The target was a bacterial putative pterin-4-alpha-carbinolamine dehydratase.

Target sequence: MHSLRNKRCLPCEGGVPKLSLEAAKAQIQHLSDGWQLNKDGTEIVGSFSFNDFHESMGFANAVAFVANTEGHHPVLSVAWASCEVRYWTHAIHGLSENDFICAAKIDALYEQYEAPPPVCAIA

Starting antibody Fv, with heavy (HC) and light (LC) chains each numbered sequentially: VH: EVQLVESGGGLVQPGGSLRLSCAASGFTFSEHIMNWVRQAPGKGLEWVSYIQVINDDTYYADSVKGRFTISRDNAKNSLYLQMNSLRAEDTAVYYCARKAKTHDSNGNLKIEWYWGQGTLVTVSS VL: DIVMTQSPLSLPVTPGEPASISCRSSQSLVDLDGDNRLDWYLQKPGQSPQLLIYLGSNRASGVPDRFSGSGSGTDFTLKISRVEAEDVGVYYCMQSYVDYTFGQGTRLEIK

Predicted complex (target, then binder):
């Protein structure tokens, strides 16, 4: 069983299928509610909230790590208490499964941010 | 625990208006798409409307489009449905609803709906 | 739009006998993960709908093993191996492939 967050992005050069609007609508069901599809079905945008710019920038750097690992990069907009993550696949002028794979991994990052920190035991 | 409590239902004449409210607790309300679903007496469930997280974009079933307006107030953890130009066929129990997305022990994405208790709207002469 | 069609719409059953409810969609509900985005709900009298089966065949927590779901693509079946009095209510299939669409409901009654 392969949920989106456990998949790996495929190389983008001339090989990834462009998703139809219906397929993109189906894929976004696998993401947190903070992700929205544009009306043409050509990009997705996720909005994430934080307490200050320190946290927003920390999240943006974690997103960069995912993007570099997957070889598929978003546009990031970082504000004092928020980070907006915008994905599309440039080579096909639209959305591929890669956009949703990366979005799902970014959701997993935000889930860790929301989780209370573990109690640290002294050895 | 997730709680959704609807209110504002009642008896109204055709052509009248009502405003339904849903008070939410037990989750971060502002991060969730919120929905209205209705059920006419002795009939099945009908999706009515939902409101997005970003930009508060809204969507309506054709049967209510132009007459109903969904809105939210994140500061009050509240969802609303303004119902205008009511008709007899709008008579129903109206439920506030949201999705819960979890992964089961096999890693499958499970989508489960949480429902309020509903509020009855009766449109009658 | 995806149309969901249930049959039968009314299902009188003798206690202890099996019951079977059919749900058909106007298009395939298989997503890119290979999962059938089809769920079954039970609405008992005076209650809100509760999840029974998700992804075509998985029982939700606390659901008795006399309930089973099967099928794939466009044709799905909910079976109850031995109907009990507490099983009375309206059964809905619902697709979650694109947006959400409910079937018309199947009213299960004890004869």
């Amino acid at each position: 069983m392969h949920s989106l967050r456990n998949k790996r992005c495929l190389p983008c050069e001339g090989g990834v299928p462009k998703l139809s609007l219906e397929a993109a609508k189906a894929q976004i069901q696998h993401l947190s509610d903070g992700w929205q599809l544009n009306k043409d079905g050509t990009e997705i945008v996720g909005s994430f909230s934080f307490n200050d710019f320190h946290e927003s920038m920390g999240f943006a750097n974690a997103v960069a790590f995912v993007a570099n690992t997957e070889g598929h990069h978003p546009v990031l907009s970082v504000a004092w208490a928020s980070c907006e993550v915008r994905y599309w696949t440039h080579a096909i002028h639209g959305l591929s499964e890669n956009d949703f794979i990366c979005a799902a991994k970014i959701d997993a990052l935000y889930e860790q941010y929301e989780a209370p920190p573990p109690v640290c035991a002294i050895a | 625990e997730v709680q959704l409590v609807e209110s504002g239902g009642g008896l109204v004449q055709p052509g009248g208006s009502l405003r339904l409210s849903c008070a939410a607790s037990g989750f971060t309300f502002s991060e969730h798409i919120m929905n209205w679903v209705r059920q006419a007496p002795g009939k099945g469930l009908e999706w009515v409307s939902y409101i997005q997280v970003i930009n508060d974009d809204t969507y309506y079933a054709d049967s209510v489009k132009g007459r109903f307006t969904i809105s939210r107030d994140n500061a009050k953890n509240s969802l609303y449905l303004q119902m205008n130009s009511l008709r007899a066929e709008d008579t129903a129990v109206y439920y506030c609803a949201r999705k819960a997305k979890t992964h089961d022990s096999n890693g499958n994405l499970k989508i489960e709906w949480y429902w309020g208790q509903g509020t009855l709207v009766t449109v009658s002469s | 739009d995806i149309v969901m069609t249930q049959s039968p719409l009314s299902l009188p059953v003798t206690p202890g006998e099996p019951a079977s409810i059919s749900c058909r969609s106007s298009q395939s509900l298989v997503d890119l993960d290979g999962d059938n985005r089809l769920d079954w709900y039970l609405q008992k009298p005076g209650q809100s709908p509760q999840l029974l089966i998700y992804l075509g065949s998985n029982r939700a927590s606390g659901v008795p093993d006399r309930f089973s779901g099967s099928g794939s693509g466009t044709d799905f079946t909910l079976k109850i191996s031995r109907v009990e009095a507490e099983d009375v209510g309206v059964y809905y299939c619902m697709q979650s492939y694109v947006d959400y669409t409910f079937g018309q409901g199947t009213r299960l009654e004890i004869k």

All structures and binding effects here were computed predictions, with no experimental measurements.

## Mutant 1

LC D99->W was expected to hurt binding. The aspartate, in CDR-L3, had only grazed target Q29, yet with tryptophan there the complex could not be modelled reliably. So faint a contact did not explain the setback, and the starting sequence remained the working design.

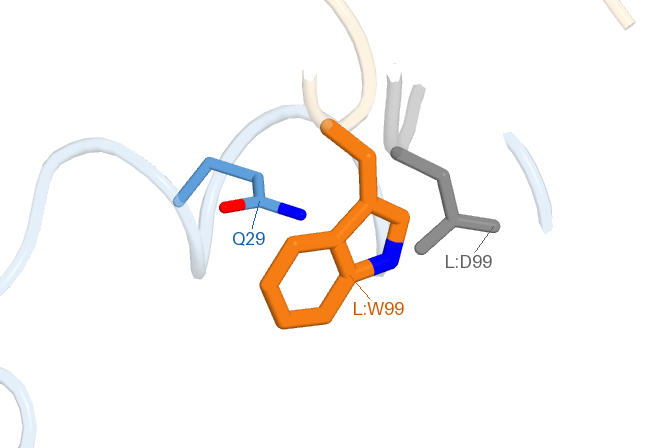
LC D99->W near target Q29, with the old side chain gray, the new one orange and target residues blue. Here and below, any dashes link polar atoms that lie close in one sampled model; the text goes by what most predictions agree on, which may be fewer bonds.

## Mutant 2

HC I33->K, V53->H and N108->I together scored far below the working design. HC I33 in CDR-H1 and HC V53 in CDR-H2 had both rested against target D33, the isoleucine adding a backbone hydrogen bond, while HC N108 in CDR-H3 lay against target M1. No dependable pose emerged. A lysine beside an aspartate might look attractive, but polar replacements may have spoiled a close fit.

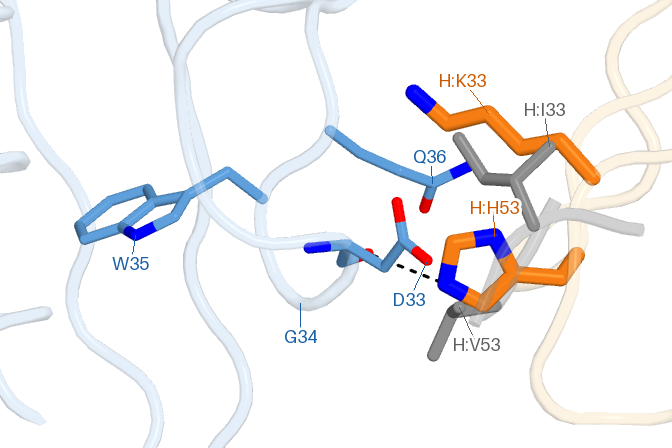
HC V53->H and I33->K beside target D33, G34, W35 and Q36.

## Mutant 3

Pairing LC L32->R with Y100->F was predicted to be very harmful. The leucine, in CDR-L1, had nestled against target L19 and Q27, and the tyrosine, in CDR-L3, had hydrogen-bonded to target Q29. This mutant put a charge on a partly nonpolar patch and removed a hydroxyl. Either could have mattered, and its binding mode was uncertain.

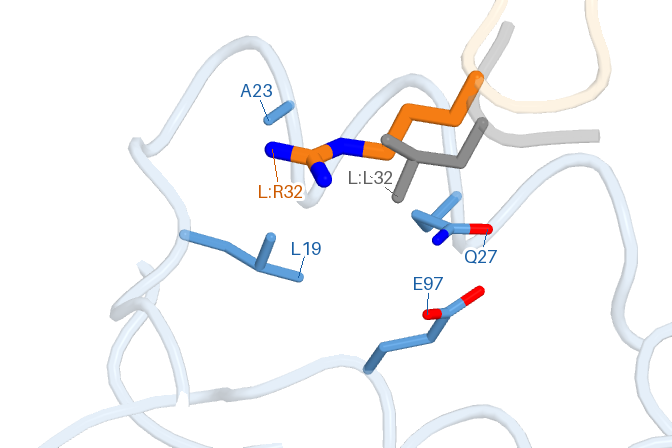
LC L32->R among target L19, A23, Q27 and E97.

## Mutant 4

HC E31->N with Q52->E was predicted to be harmless but no help, and was set aside. In CDR-H1, asparagine kept the hydrogen bond to target Y110 and removed a negative charge near target E114, but gave up packing against Y110. In CDR-H2, glutamate leaned on target Q36 as glutamine had. Small gains and losses may have cancelled.

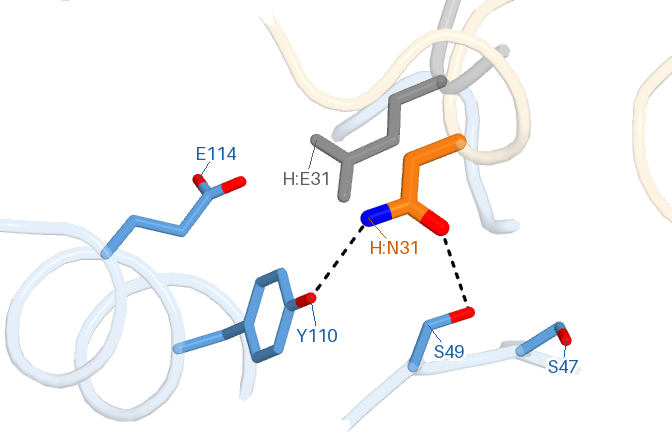
HC E31->N with target S47, S49, Y110 and E114.

## Mutant 5

With HC L109->V, LC L32->F and LC D33->L, the antibody was expected to be a much weaker binder. HC L109 in CDR-H3 had touched target H30, LC L32 had covered target L19 and Q27, and LC D33 had formed a salt bridge with target K7. The mutant could not be placed with confidence, so it was unclear which of these contacts suffered.

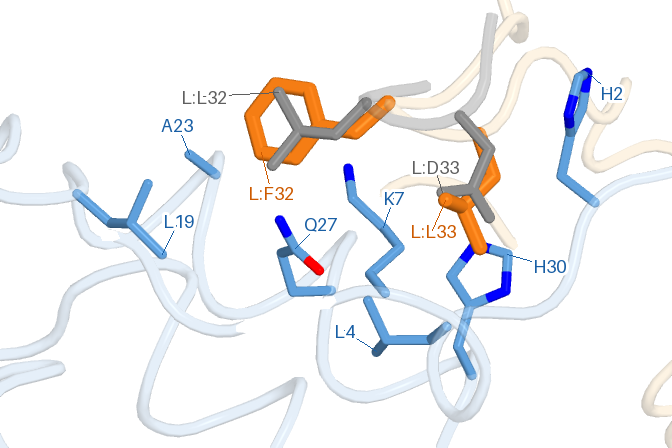
LC D33->L and L32->F with target H2, L4, K7, L19, A23, Q27 and H30.

## Mutant 6

LC L32->Y, on its own, scored far below the working design. Leucine's fit against target L19 and Q27 gave way to an unresolved pose. A rigid aromatic ring plausibly did not suit the space that a branched aliphatic side chain had occupied.

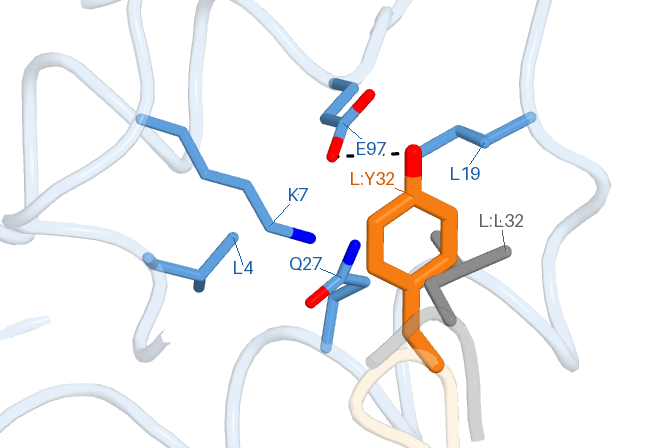
LC L32->Y with target L4, K7, L19, Q27 and E97.

## Mutant 7

The single mutation LC L32->T was expected to hurt badly, and it too left no trustworthy pose. Threonine is shorter and more polar than leucine, so excess bulk could not be the whole story. The patch at target L19 and Q27 seemed to need leucine's combination of reach, shape and hydrophobicity.

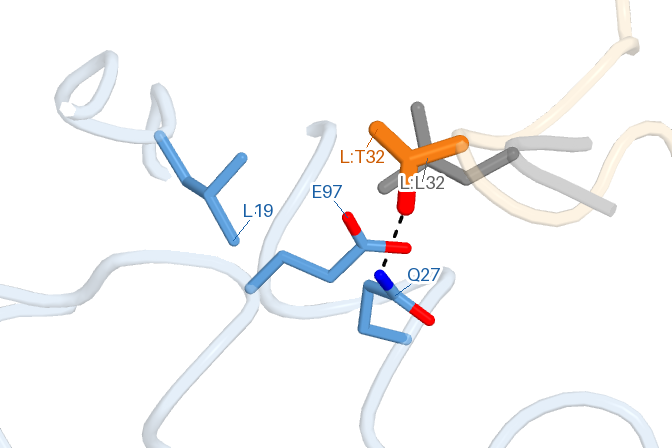
LC L32->T facing target L19, Q27 and E97.

## Mutant 8

HC Q52->E combined with LC D33->A was expected to help, and became the working design. HC E52 still lay against target Q36. In CDR-L1, alanine surrendered the salt bridge to target K7 and only brushed that end of the target, but it also removed a negative charge near target E97.

Elsewhere, LC R37 settled against target Q29, LC Y97 formed a backbone hydrogen bond with target A26, and LC D99 paired with target K25, while LC Y100 lost its bond to target Q29. Relieving the repulsion may have let the light chain reseat, although neither mutation was tried alone.

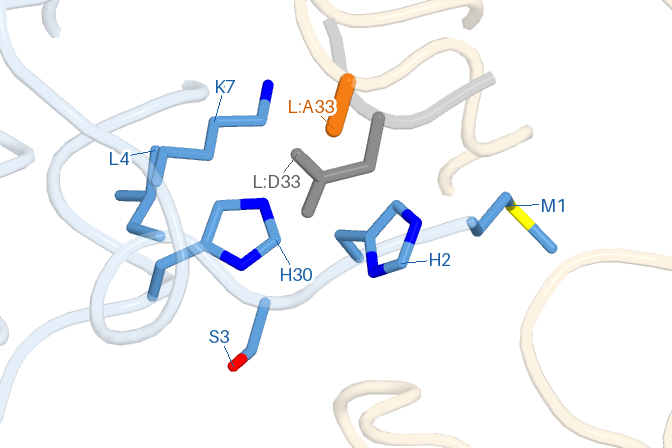
LC D33->A near target M1, H2, S3, L4, K7 and H30.

## Mutant 9

HC H32->N plus LC D31->Y was predicted to be very harmful. The histidine, in CDR-H1, had hardly reached target D33, whereas the aspartate, in CDR-L1, had hydrogen-bonded to target H30. Replacing that compact polar partner with a large ring was a plausible cause, but without a reliable pose the two mutations could not be disentangled.

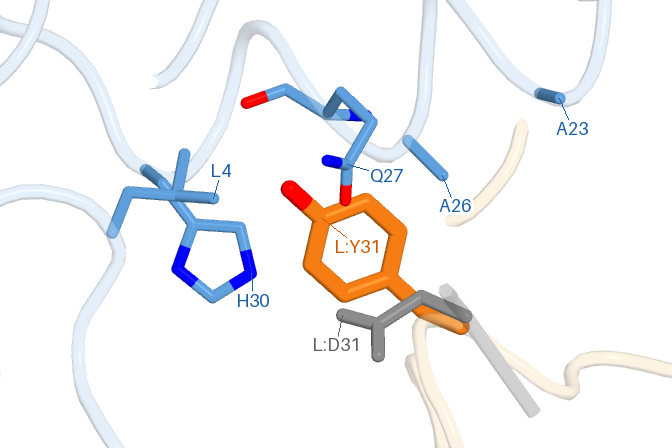
LC D31->Y, laid onto the earlier design's pose, with target L4, A23, A26, Q27 and H30.

## Mutant 10

LC R37->W scored above the working design and replaced it. This CDR-L1 arginine had lain against target Q29 and hydrogen-bonded to the backbone of target A26. Tryptophan instead spread across target Q29 and H30, and the backbone of LC S96 gained a hydrogen bond to target Q29.

The LC Y97 backbone bond and the LC D99 salt bridge both disappeared. Because the mutation stood alone, the gain belonged to it, probably because a broad, flat ring covered this stretch of helix better than a flexible charged chain.

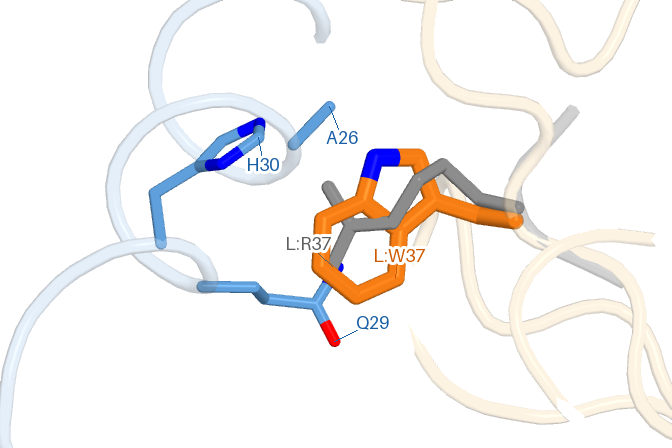
LC R37->W against target A26, Q29 and H30.

## Mutant 11

HC E31->Q with LC Q27->Y scored level with the working design and was not kept. Glutamine removed the like-charge pairing with target E114 but made only glancing contacts. The CDR-L1 tyrosine skimmed target E22, as its predecessor had, and LC D31 lost its packing on target Q27. As in mutant 4, a neutral amide at HC 31 came with no net gain.

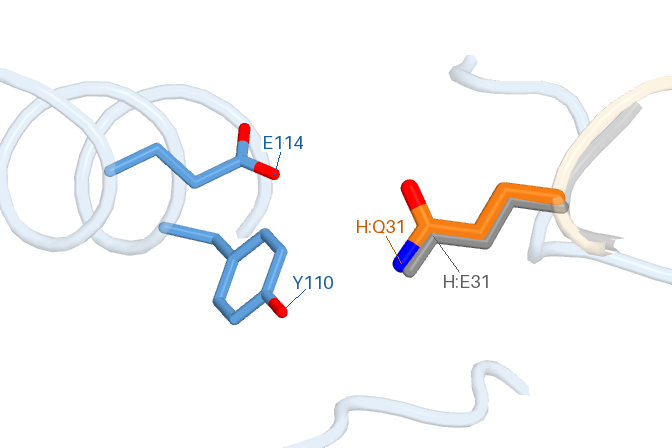
HC E31->Q near target Y110 and E114.

## Mutant 12

LC D99->Y was predicted to be harmless, and the working design stayed as it was. Tyrosine turned a faint contact with target K25 into a hydrogen bond, and HC E52 gained one to target Q36, but LC L32 lost its backbone bond to target Q27. The exchange looked even. An aromatic ring was therefore tolerated here, at least in this background, unlike the larger tryptophan in the starting design.

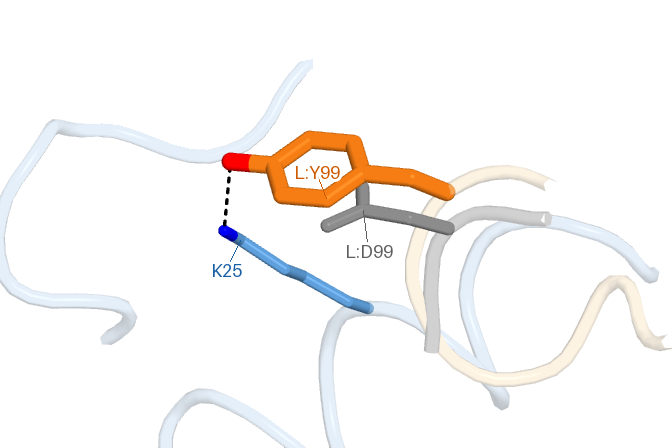
LC D99->Y beside target K25.

## Mutant 13

The combination of HC E52->R, D57->G and H103->D was expected to be a weaker binder. Arginine reached the backbone of target D33 and W35, but glycine dropped a hydrogen bond from CDR-H2 to target Q36. In CDR-H3, histidine had packed on target R5 and hydrogen-bonded to R5 and E111; aspartate lost all this and brought a like charge near target E111.

HC I54, N55 and N106 also lost contacts. Together these costs apparently outweighed both the arginine's bonds and the restored salt bridge between LC D99 and target K25.

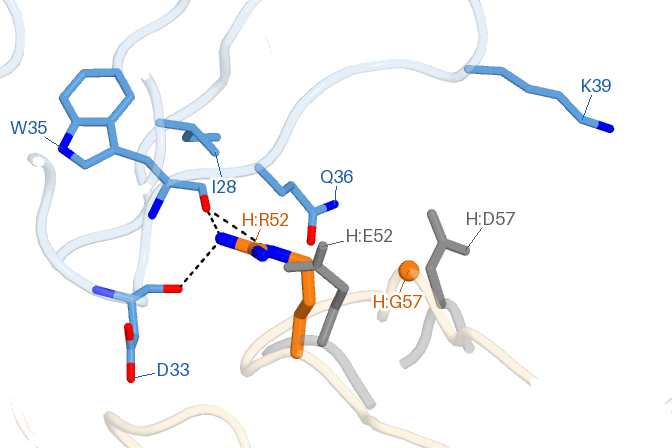
HC E52->R and D57->G with target I28, D33, W35, Q36 and K39.

## Mutant 14

HC L109->I with LC Y97->L was expected to hurt. Locally, both looked reasonable: isoleucine packed more closely on target H30, and the CDR-L3 leucine stayed on target A26 while adding a backbone hydrogen bond to target Q29. However, LC D31 and L32 lost their packing and backbone bond, respectively, with target Q27. The cost may have come from loosening the neighbouring CDR-L1.

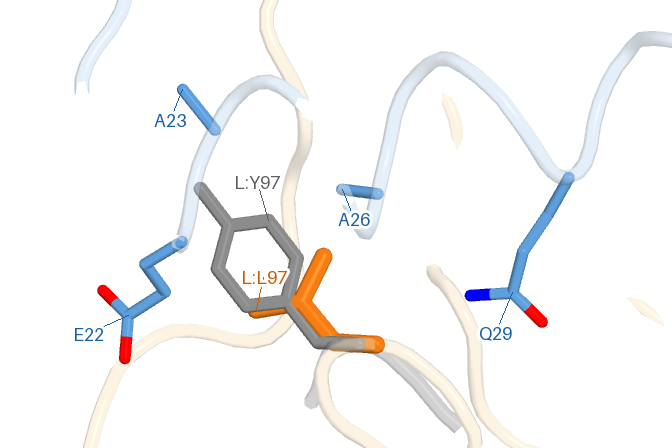
LC Y97->L with target E22, A23, A26 and Q29.

## Mutant 15

HC H32->R together with G107->W scored below the working design. By then the histidine was hydrogen-bonding to target D33, which arginine scarcely touched despite its complementary charge. In CDR-H3, tryptophan kept glycine's backbone bond to target S3 and added packing on target R5, but HC N55 lost its bond to target Q36. The extra surface seemed not to repay the lost hydrogen bonds.

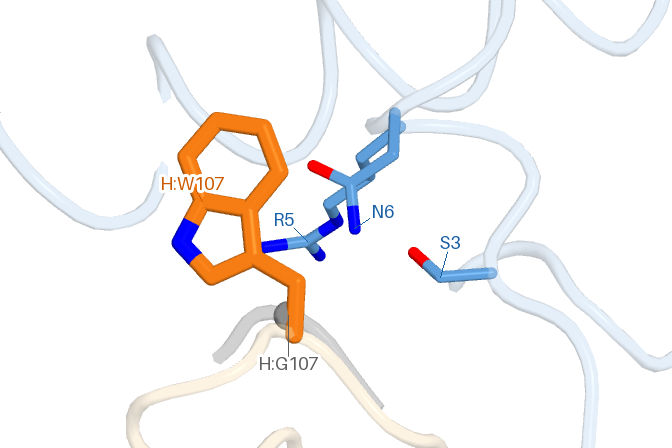
HC G107->W near target S3, R5 and N6.

## Mutant 16

HC V53->R, LC G34->E and LC Y97->G were together predicted to be very harmful. Arginine traded valine's packing on target D33 for hydrogen bonds to the backbone of target D33, G34 and S47, and HC I33 lost its hold on target D33 too. The CDR-L1 glutamate found no lasting partner, and glycine replaced tyrosine's packing on target A26 with a backbone bond alone. CDR-H2 gained contacts with target Q36 and K39, but new polar bonds apparently could not replace close packing.

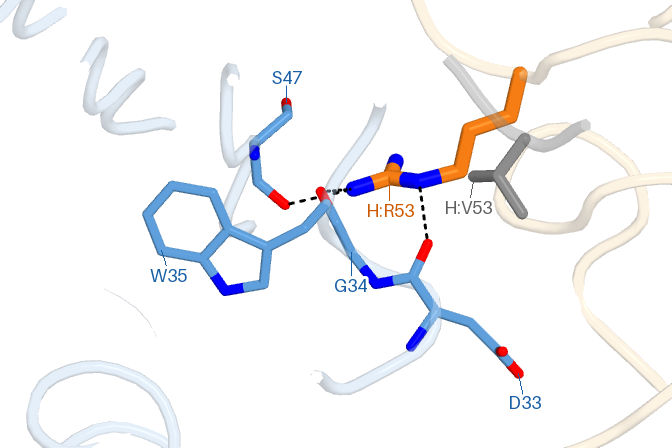
HC V53->R with target D33, G34, W35 and S47.

## Mutant 17

HC E31->K, T58->S and G107->N together were expected to make a stronger binder, and were carried forward. Lysine turned the repulsion with target E114 into a salt bridge and hydrogen-bonded to target Y110, offering an attraction that the earlier amides could not. HC N107 kept the backbone bond to target S3, packed on target R5 and hydrogen-bonded to target N6.

Neither threonine nor serine at HC 58 made steady contact, and LC D99 regained its salt bridge to target K25. The lysine and asparagine were both plausible contributors, but neither was isolated.

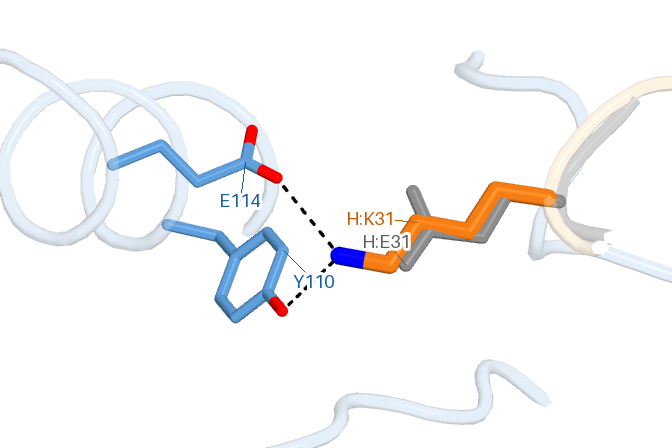
HC E31->K beside target Y110 and E114.

## The resulting design

Mutant 17 was the best overall. It carried HC E31->K, Q52->E, T58->S and G107->N, with LC D33->A and R37->W. It was expected to be a far stronger binder than the start, and its interface was modelled with confidence.

Final sequence: VH: EVQLVESGGGLVQPGGSLRLSCAASGFTFSKHIMNWVRQAPGKGLEWVSYIEVINDDSYYADSVKGRFTISRDNAKNSLYLQMNSLRAEDTAVYYCARKAKTHDSNNNLKIEWYWGQGTLVTVSS VL: DIVMTQSPLSLPVTPGEPASISCRSSQSLVDLAGDNWLDWYLQKPGQSPQLLIYLGSNRASGVPDRFSGSGSGTDFTLKISRVEAEDVGVYYCMQSYVDYTFGQGTRLEIK

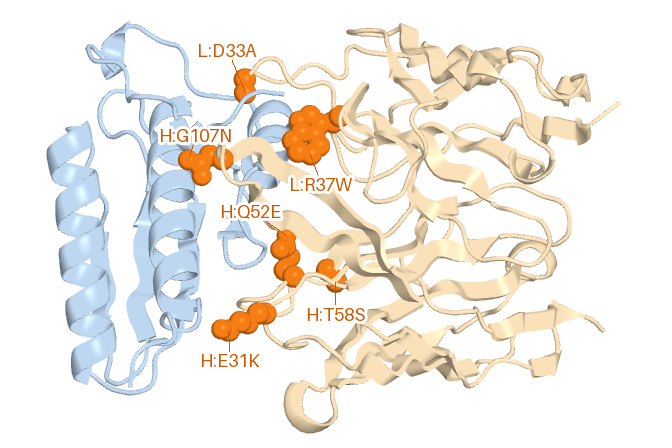
The whole final complex, with the target pale blue, the binder pale orange and side chains that differ from the start as orange spheres.

## What the target wanted

Along the target helix bearing A26, Q27, Q29 and H30, the predictions favored well-fitted packing. The clearest evidence was for leucine at LC 32, against target L19 and Q27, and tryptophan at LC 37, across target Q29 and H30. LC D31 and HC K99 supplied hydrogen bonds, and LC Y97 covered target A26.

Around target D33, they favored keeping the branched hydrophobic HC I33 and V53, with HC K101 providing the countercharge. On the adjacent strands, HC I54 provided packing, while the short polar HC N55 and D57 bonded to target Q36. On mixed evidence from combined mutations, they also favored a positive HC 31 opposite target E114, a small neutral LC 33, and histidine and asparagine at HC 103 and 107 near target R5 and N6.

The predictions argued against replacing LC L32, placing acidic side chains near target E97, E111 or E114, and sacrificing snug packing for long charged side chains merely because they could make new hydrogen bonds.